# Tuning an antibody against a dynein light chain

The target is a dynein light chain from Plagiorchiida, possibly just one domain of it: MPAPVLQKTDMSQDLTKEATKRIQELMDQLKDPQRVGLQLKQEFDKVHGRAWHCVVGRDFHSFISYEKGTFLDVACGDYNFILFKSGSA

The starting binder is an antibody Fv: VH: QVQLQESGPGLVKPSETLSVTCTVSGGSINSLDYYWGWIRQPPGKGLEWIGSIVVGVLEKYNPSLKSRVTISVDTSKNQFSLKLSSVTAADTAVYYCARMDISMLTPEPVPSKESLYHWGQGTLVTVSS VL: DIQMTQSPSTLSASVGDSVTITCRASQSISSKLAWYQQKPGKAPKLLIYKASTLDSGVPSRFSGSGSGTEFTLTISSLQPDDFATYYCQQLYSGLFTFGQGTKLEIK

In silico complex, binder last:
Amino acid sequence: MPAPVLQKTDMSQDLTKEATKRIQELMDQLKDPQRVGLQLKQEFDKVHGRAWHCVVGRDFHSFISYEKGTFLDVACGDYNFILFKSGSA
Amino acid sequence: QVQLQESGPGLVKPSETLSVTCTVSGGSINSLDYYWGWIRQPPGKGLEWIGSIVVGVLEKYNPSLKSRVTISVDTSKNQFSLKLSSVTAADTAVYYCARMDISMLTPEPVPSKESLYHWGQGTLVTVSS
Amino acid sequence: DIQMTQSPSTLSASVGDSVTITCRASQSISSKLAWYQQKPGKAPKLLIYKASTLDSGVPSRFSGSGSGTEFTLTISSLQPDDFATYYCQQLYSGLFTFGQGTKLEIK
Repeated sequence: MPAPVLQKTDMSQDLTKEATKRIQELMDQLKDPQRVGLQLKQEFDKVHGRAWHCVVGRDFHSFISYEKGTFLDVACGDYNFILFKSGSA
Repeated sequence: QVQLQESGPGLVKPSETLSVTCTVSGGSINSLDYYWGWIRQPPGKGLEWIGSIVVGVLEKYNPSLKSRVTISVDTSKNQFSLKLSSVTAADTAVYYCARMDISMLTPEPVPSKESLYHWGQGTLVTVSS
Repeated sequence: DIQMTQSPSTLSASVGDSVTITCRASQSISSKLAWYQQKPGKAPKLLIYKASTLDSGVPSRFSGSGSGTEFTLTISSLQPDDFATYYCQQLYSGLFTFGQGTKLEIK
């Protein structure tokens, strides 16, 4: 599997490292980006509180309102993973 | 206005460890916006990527060098360093440090008046008995 | 690993000519390719990234194209300052591999 490539983040160093490492581990284990995105979102909900979202795909632009300090964009091969937390209403 | 400058030993004996340090001025290395890298070029030959890091997040190394190479960071001195162990004559090269803006990789870069990729001047390290 | 192969290895041309340099990847890298210029005794300089986007301050006579596995750098109306060695680099795999270079010499 291609190594993950960080493309954008406003997360802390620790959170960025956690998320990037986890994307790599899940891609190595599951090898299915759709399953990785779901698993990643579910794990972050449990550990970091709800509500996290993960968008995975090959060629897209995104425009997302997110809670400050929770945005990550990581590429792994042809797939981009966008991870973020939605803000409180 | 960021500037990168390599400093290194000039001459290293075979089997020893080559160490080169990049001093960064005009900006902080403690940032998630950049890949900090090392590239080398044997005299008269092409460029070879050695490795790159995002400070505190990830490190990637050329697989052919991975067992012998480490990149380290000293944020208090605004420096990052390359160590390459067990050197041979094949490791004789000009060693460059570099900063790559991660917006080179994103679909939506903000226009900038300065280059997204900055190189140091390079330092020659010769491996010889 | 992704291997990057440039052609030709050496190219001779005159001031005012237009030239094309090719870079091929061993597997698809999407458009994640950069081009660099290097003059003797100097550090390389970024010209183009994302296959076709000019870096700040690079003259418009430089252009890049391609996606997937085949990429080109075109230099129109060569100037004396353009005689240098050119490198491509893939930025797809996190292992940022360079091509072997193309030397552009004055005829």

The site centers on the target's strand from V5 to T9, the loop before it, the helix carrying Q13, T16 and T20, and the loop at G77 and D78. Every structure here, and every gain, loss or tie, is computed rather than measured.

Antibody residues are marked HC (heavy chain) or LC (light chain) and numbered sequentially along each chain. Unmarked residues belong to the target. Each mutant is compared with the parent sequence, the best design so far.

## 1. HC L32I

Q: What does HC L32I do in CDR-H1?

A: Predicted binding is essentially unchanged, so the parent sequence stays. Isoleucine rests against T9 and Q13 just as leucine does, suggesting that either branching pattern fits.

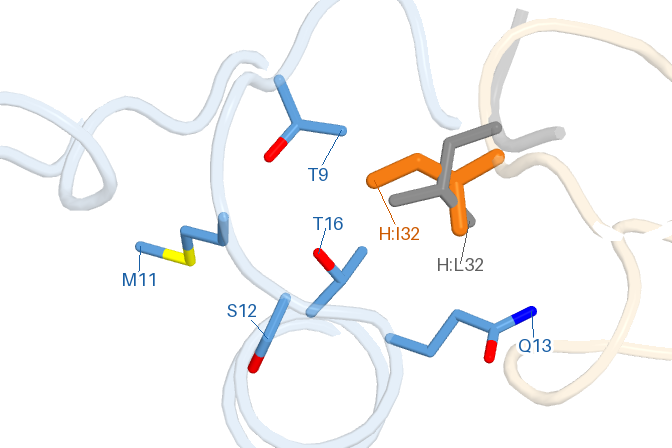
HC L32I near T9, Q13 and T16, with the old side chain gray, the new one orange and target residues blue. Throughout, dashed lines are the polar contacts of just the one model drawn; the text goes by what most predictions agree on, which may be fewer bonds.

## 2. HC T106R

Q: How does HC T106R fare in CDR-H3?

A: The modelled interaction gets much stronger, and this mutant becomes the parent sequence. Threonine packs only against Q7. Arginine also lies along K8 and forms a salt bridge with D73, so both its reach and its charge probably help.

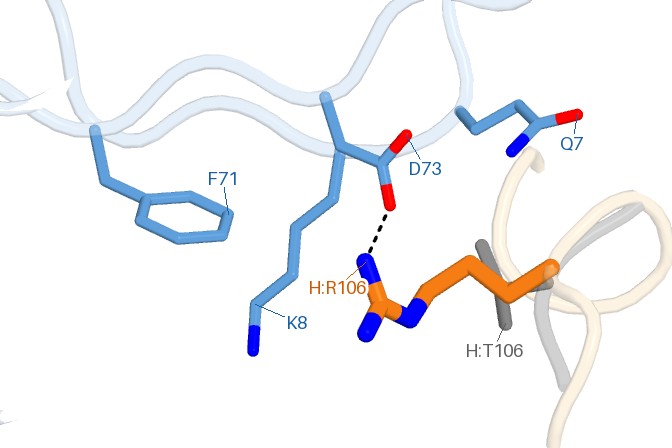
HC T106R with Q7, K8, F71 and D73.

## 3. HC L58V

Q: What happens when HC L58V shortens a CDR-H2 side chain?

A: Predicted binding is far weaker, and leucine stays. It brushes P4, L6 and T20, whereas valine makes no lasting contact. HC V57 picks up Q13, but leucine's light coverage seems to matter more.

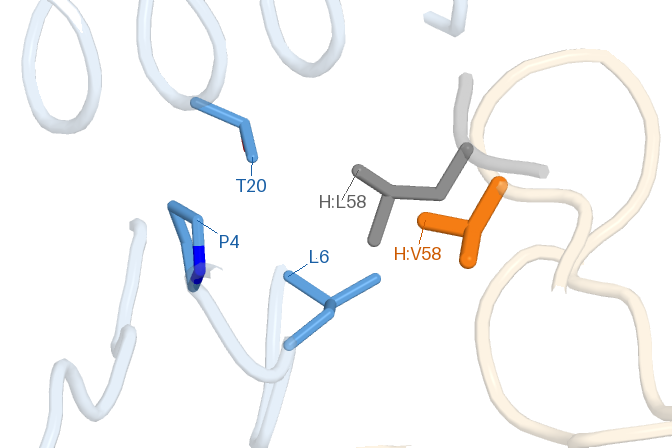
HC L58V beside P4, L6 and T20.

## 4. HC L116P

Q: What about HC L116P in CDR-H3?

A: It is predicted to impair binding severely and is dropped. Neither residue steadily touches the target, so contacts offer no explanation. Proline's restricted backbone may distort the loop.

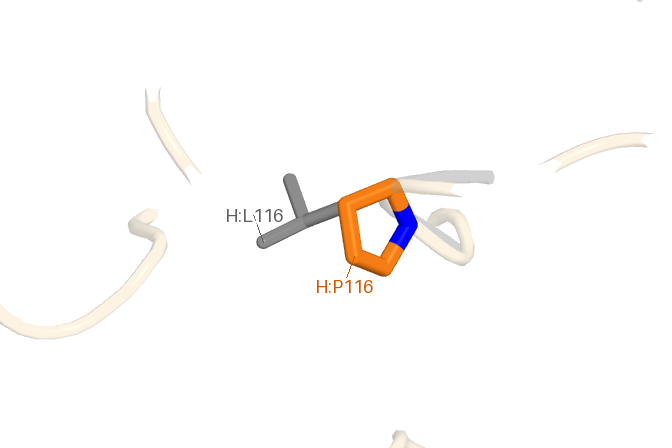
HC L116P, with no target residue close enough to draw.

## 5. HC R106S

Q: How does a small polar residue perform in HC R106S?

A: The modelled interaction gets weaker, so arginine remains. Serine only grazes Q7, giving up the K8 packing and the D73 salt bridge. A new contact between HC V57 and K17 apparently cannot compensate.

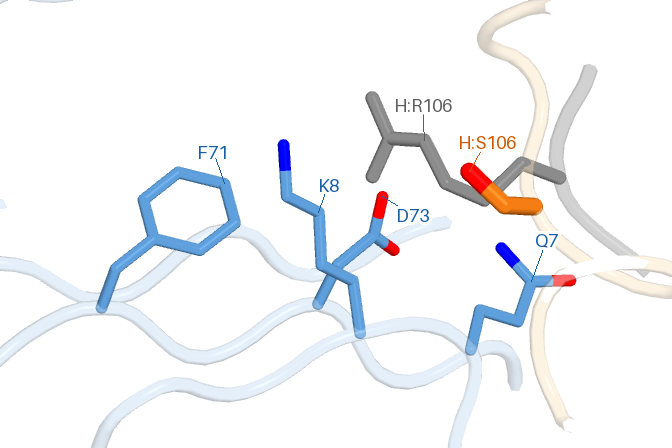
HC R106S with Q7, K8, F71 and D73.

## 6. HC G56D

Q: What does adding a charge with HC G56D do to CDR-H2?

A: Predicted binding weakens, and glycine is kept. Both residues merely skim Q13 and K17, with no salt bridge from aspartate. Contacts actually appear elsewhere, including a hydrogen bond from HC N30 to Q13, so the cause is unclear. The loop may need glycine's flexibility.

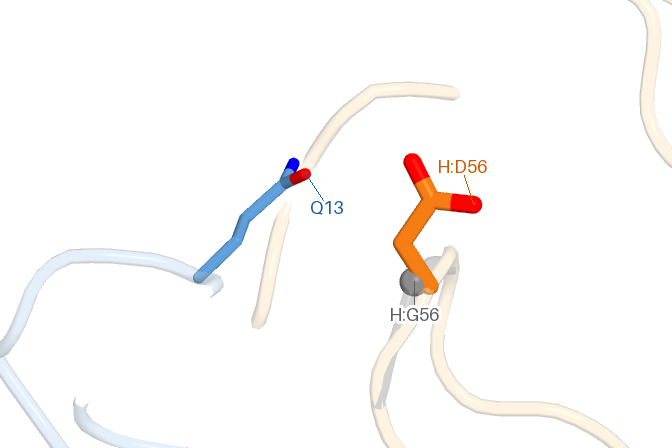
HC G56D next to Q13.

## 7. HC V57L

Q: How does CDR-H2 respond to HC V57L?

A: The mutation is predicted to impair binding greatly and is discarded. Valine sits against T16 on the helix. The mutant cannot be placed reliably on the target, so crowding by the longer leucine is only a guess.

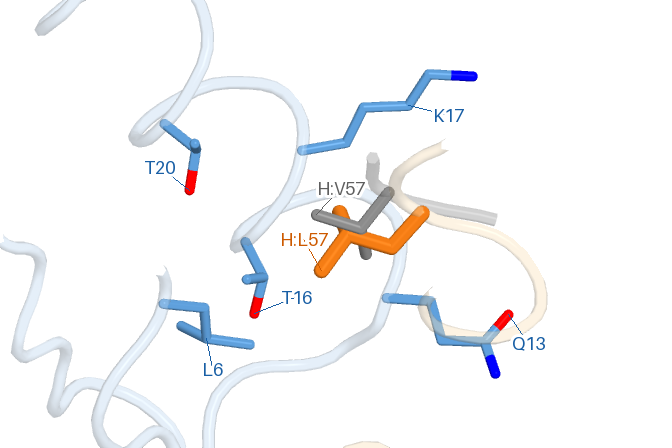
HC V57L among L6, Q13, T16, K17 and T20.

## 8. HC K60S

Q: What follows from HC K60S, also in CDR-H2?

A: Predicted binding is stronger, making this the new parent sequence. Lysine packs against A3, while serine has no stable contact. However, LC G94 gains a backbone-to-backbone hydrogen bond with A3, LC Y92 reaches P2, and HC R106 bonds to the Q7 backbone, although HC L105 loses Q7. Removing lysine may let the target's N-terminus settle against the LC.

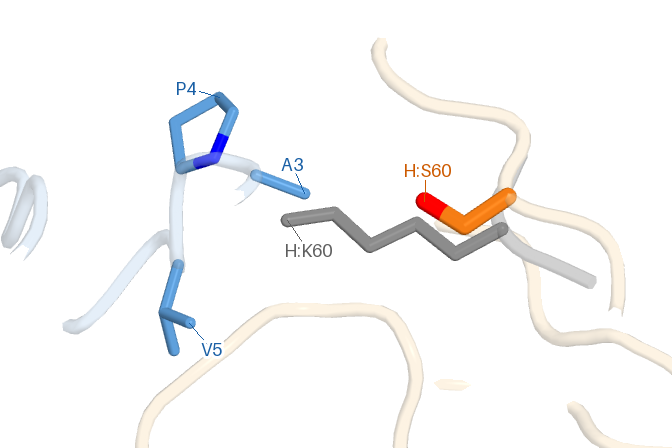
HC K60S near A3, P4 and V5.

## 9. HC L105Y

Q: What does an aromatic ring bring to CDR-H3 in HC L105Y?

A: The modelled interaction weakens, and leucine is retained. Both side chains pack against V5. HC I102 gains L6 and K8, and HC E108 hydrogen-bonds to H61, but LC L95 loses A3. The ring may shift the interface, though these contacts don't clearly explain the decline.

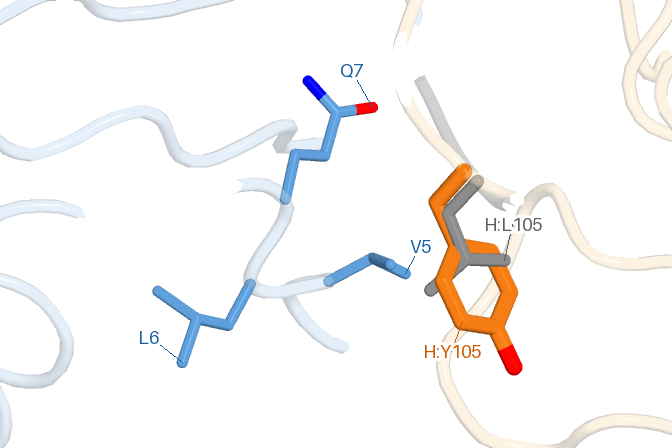
HC L105Y alongside V5, L6 and Q7.

## 10. HC Y35F

Q: What happens when HC Y35F removes a hydroxyl from CDR-H1?

A: Predicted binding falls sharply, so tyrosine stays. It hydrogen-bonds to the L6 backbone, which phenylalanine's side chain cannot do. The mutant has no trustworthy pose, but the lost bond is a likely cause.

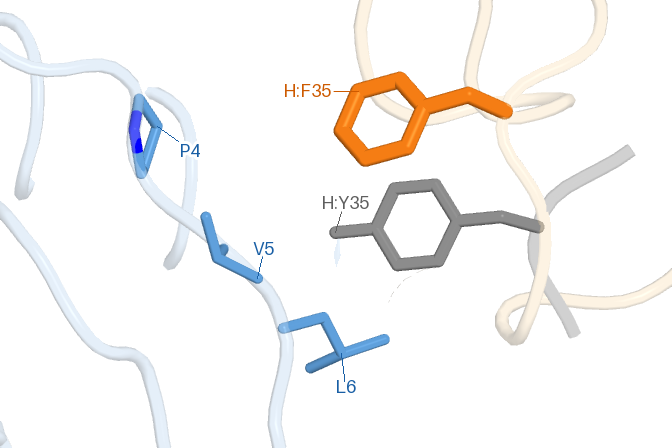
HC Y35F with P4, V5 and L6.

## 11. HC I102Y

Q: How does HC I102Y play out in CDR-H3?

A: The modelled interaction gets much weaker, and the mutation is set aside. Tyrosine keeps isoleucine's Q7 packing and adds K8 and a hydrogen bond to the T9 backbone. Meanwhile, HC R106 trades its Q7 backbone bond for the D73 salt bridge. The bulky ring may disturb the loop's fit despite its extra contacts.

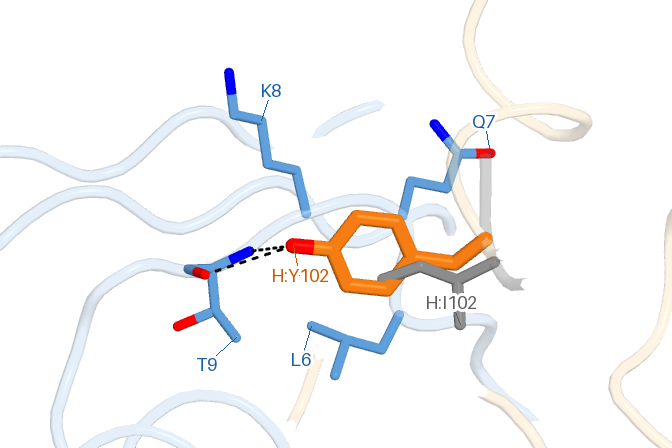
HC I102Y against L6, Q7, K8 and T9.

## 12. LC G94F

Q: What is the effect of LC G94F in CDR-L3?

A: It is predicted to impair binding heavily, so glycine remains. Glycine pairs backbone to backbone with A3, a close approach that may leave no room for a ring. That is tentative, as the mutant yields no dependable pose.

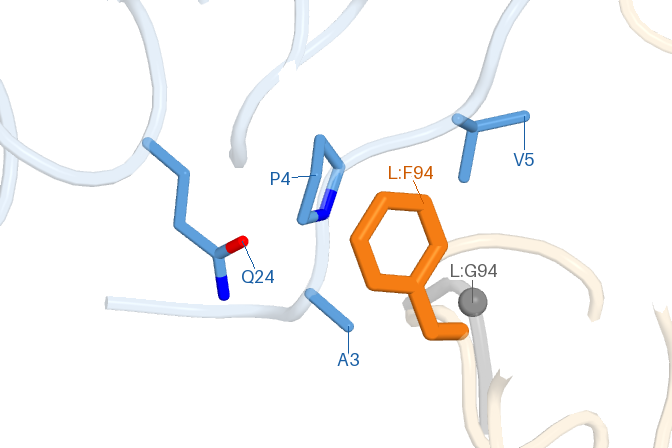
LC G94F laid onto the parent sequence's pose, with A3, P4, V5 and Q24.

## 13. LC F96P

Q: And LC F96P, further along that loop?

A: Predicted binding is weaker, and phenylalanine is kept. Its faint contact with V5 disappears, LC Y92 loses P2, and LC G94 and LC L95 both let go of A3, although HC L105 regains Q7. Proline probably reshapes the loop holding the target's N-terminus.

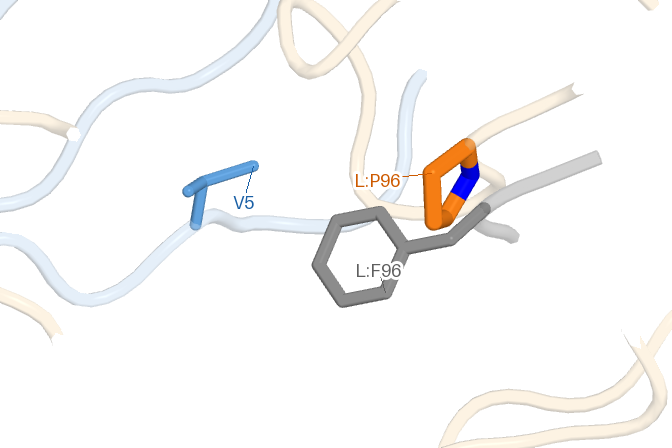
LC F96P near V5.

## 14. LC Y92K

Q: What does LC Y92K do opposite the acidic D78?

A: The modelled interaction holds about level, and the parent sequence stands. Tyrosine packs against P2, G77 and D78 and hydrogen-bonds to D78's side chain and backbone. Lysine substitutes a salt bridge with D78. Elsewhere, HC I102 gains L6, while HC L58 loses T20 and LC G94 loses its A3 bond. The changes seem to cancel.

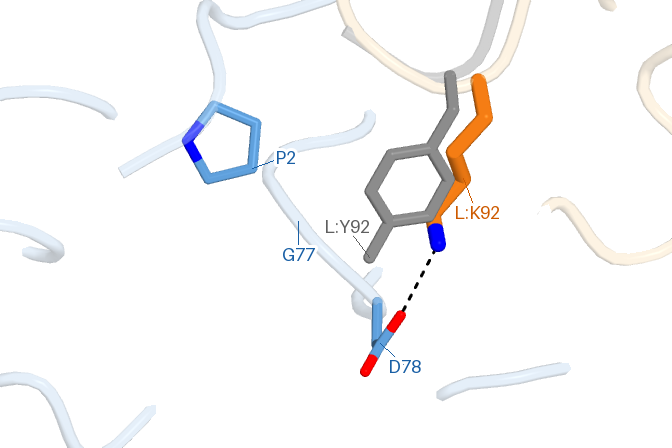
LC Y92K with P2, G77 and D78.

## 15. HC R106I

Q: How does a hydrophobic residue fare in HC R106I?

A: Predicted binding is far weaker, so arginine stays. Isoleucine still packs against Q7 but loses K8 and the Q7 backbone bond. The LC also sheds its packing on P2 and A3, and its A3 hydrogen bond moves from LC G94 to LC S93. Like threonine and serine, isoleucine probably lacks the reach and bonding groups needed here.

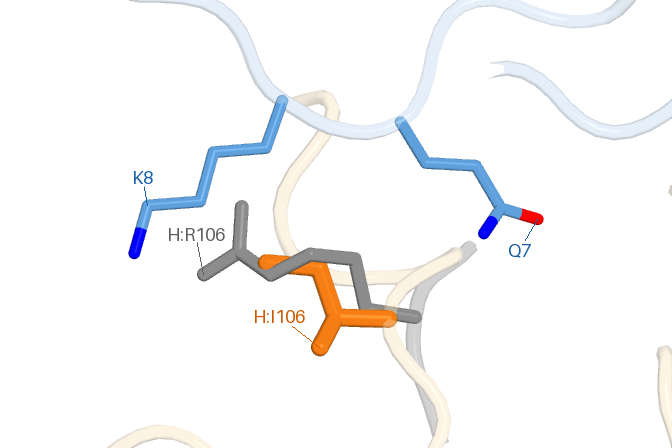
HC R106I beside Q7 and K8.

## 16. HC I102L

Q: What comes of moving a side-chain branch with HC I102L?

A: This mutation is predicted to improve binding and is carried forward. Leucine keeps Q7 and adds L6, while LC F96 now packs against V5. Given the tyrosine result, a well-shaped aliphatic side chain seems to suit this spot better than a larger ring.

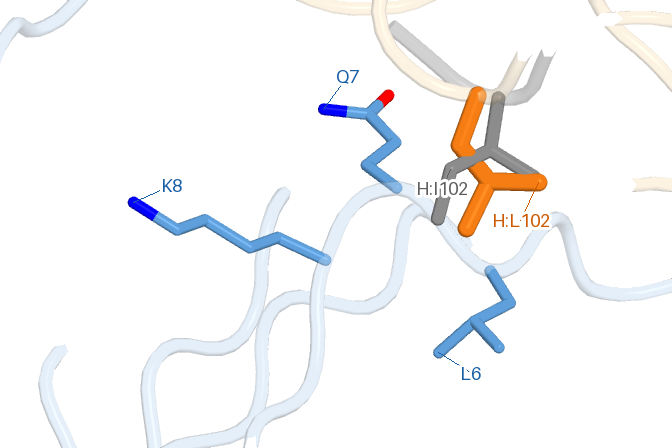
HC I102L with L6, Q7 and K8.

## What this target wants

The best design carries HC K60S/I102L/T106R, with a confidently modelled interface and far stronger predicted binding than the start: VH: QVQLQESGPGLVKPSETLSVTCTVSGGSINSLDYYWGWIRQPPGKGLEWIGSIVVGVLESYNPSLKSRVTISVDTSKNQFSLKLSSVTAADTAVYYCARMDLSMLRPEPVPSKESLYHWGQGTLVTVSS VL: DIQMTQSPSTLSASVGDSVTITCRASQSISSKLAWYQQKPGKAPKLLIYKASTLDSGVPSRFSGSGSGTEFTLTISSLQPDDFATYYCQQLYSGLFTFGQGTKLEIK

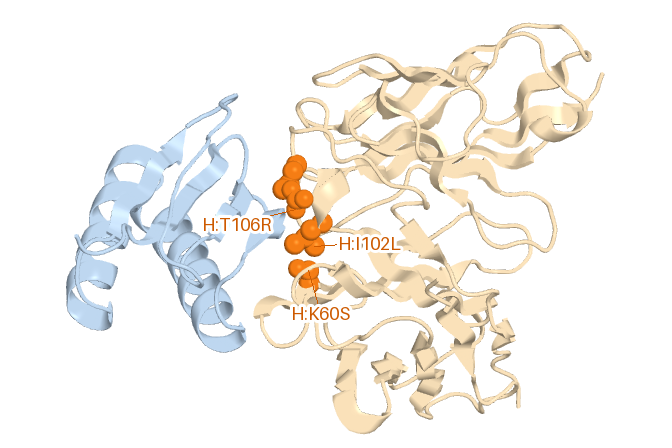
The final complex, with the target pale blue, the binder pale orange and the mutated side chains as orange spheres.

Along the target's strand, the predictions favor hydrogen bonds to the backbone, from tyrosine at HC 35 to L6 and from arginine at HC 106 to Q7. That arginine also covers K8, and its D73 salt bridge appears in only some models. Leucines at HC 102 and HC 105 supply packing from V5 to Q7.

Against the helix, they favor aliphatic side chains: leucine or isoleucine at HC 32, valine at HC 57 and leucine at HC 58. At the target's N-terminus, they favor serine over lysine at HC 60, glycine at LC 94 for pairing with A3, and phenylalanine at LC 96 against V5. Tyrosine and lysine at LC 92 serve D78 about equally.

The predictions disfavor aromatic rings at HC 102, HC 105 and LC 94, proline at HC 116 and LC 96, aspartate at HC 56, short side chains at HC 106, and removing the hydroxyl at HC 35.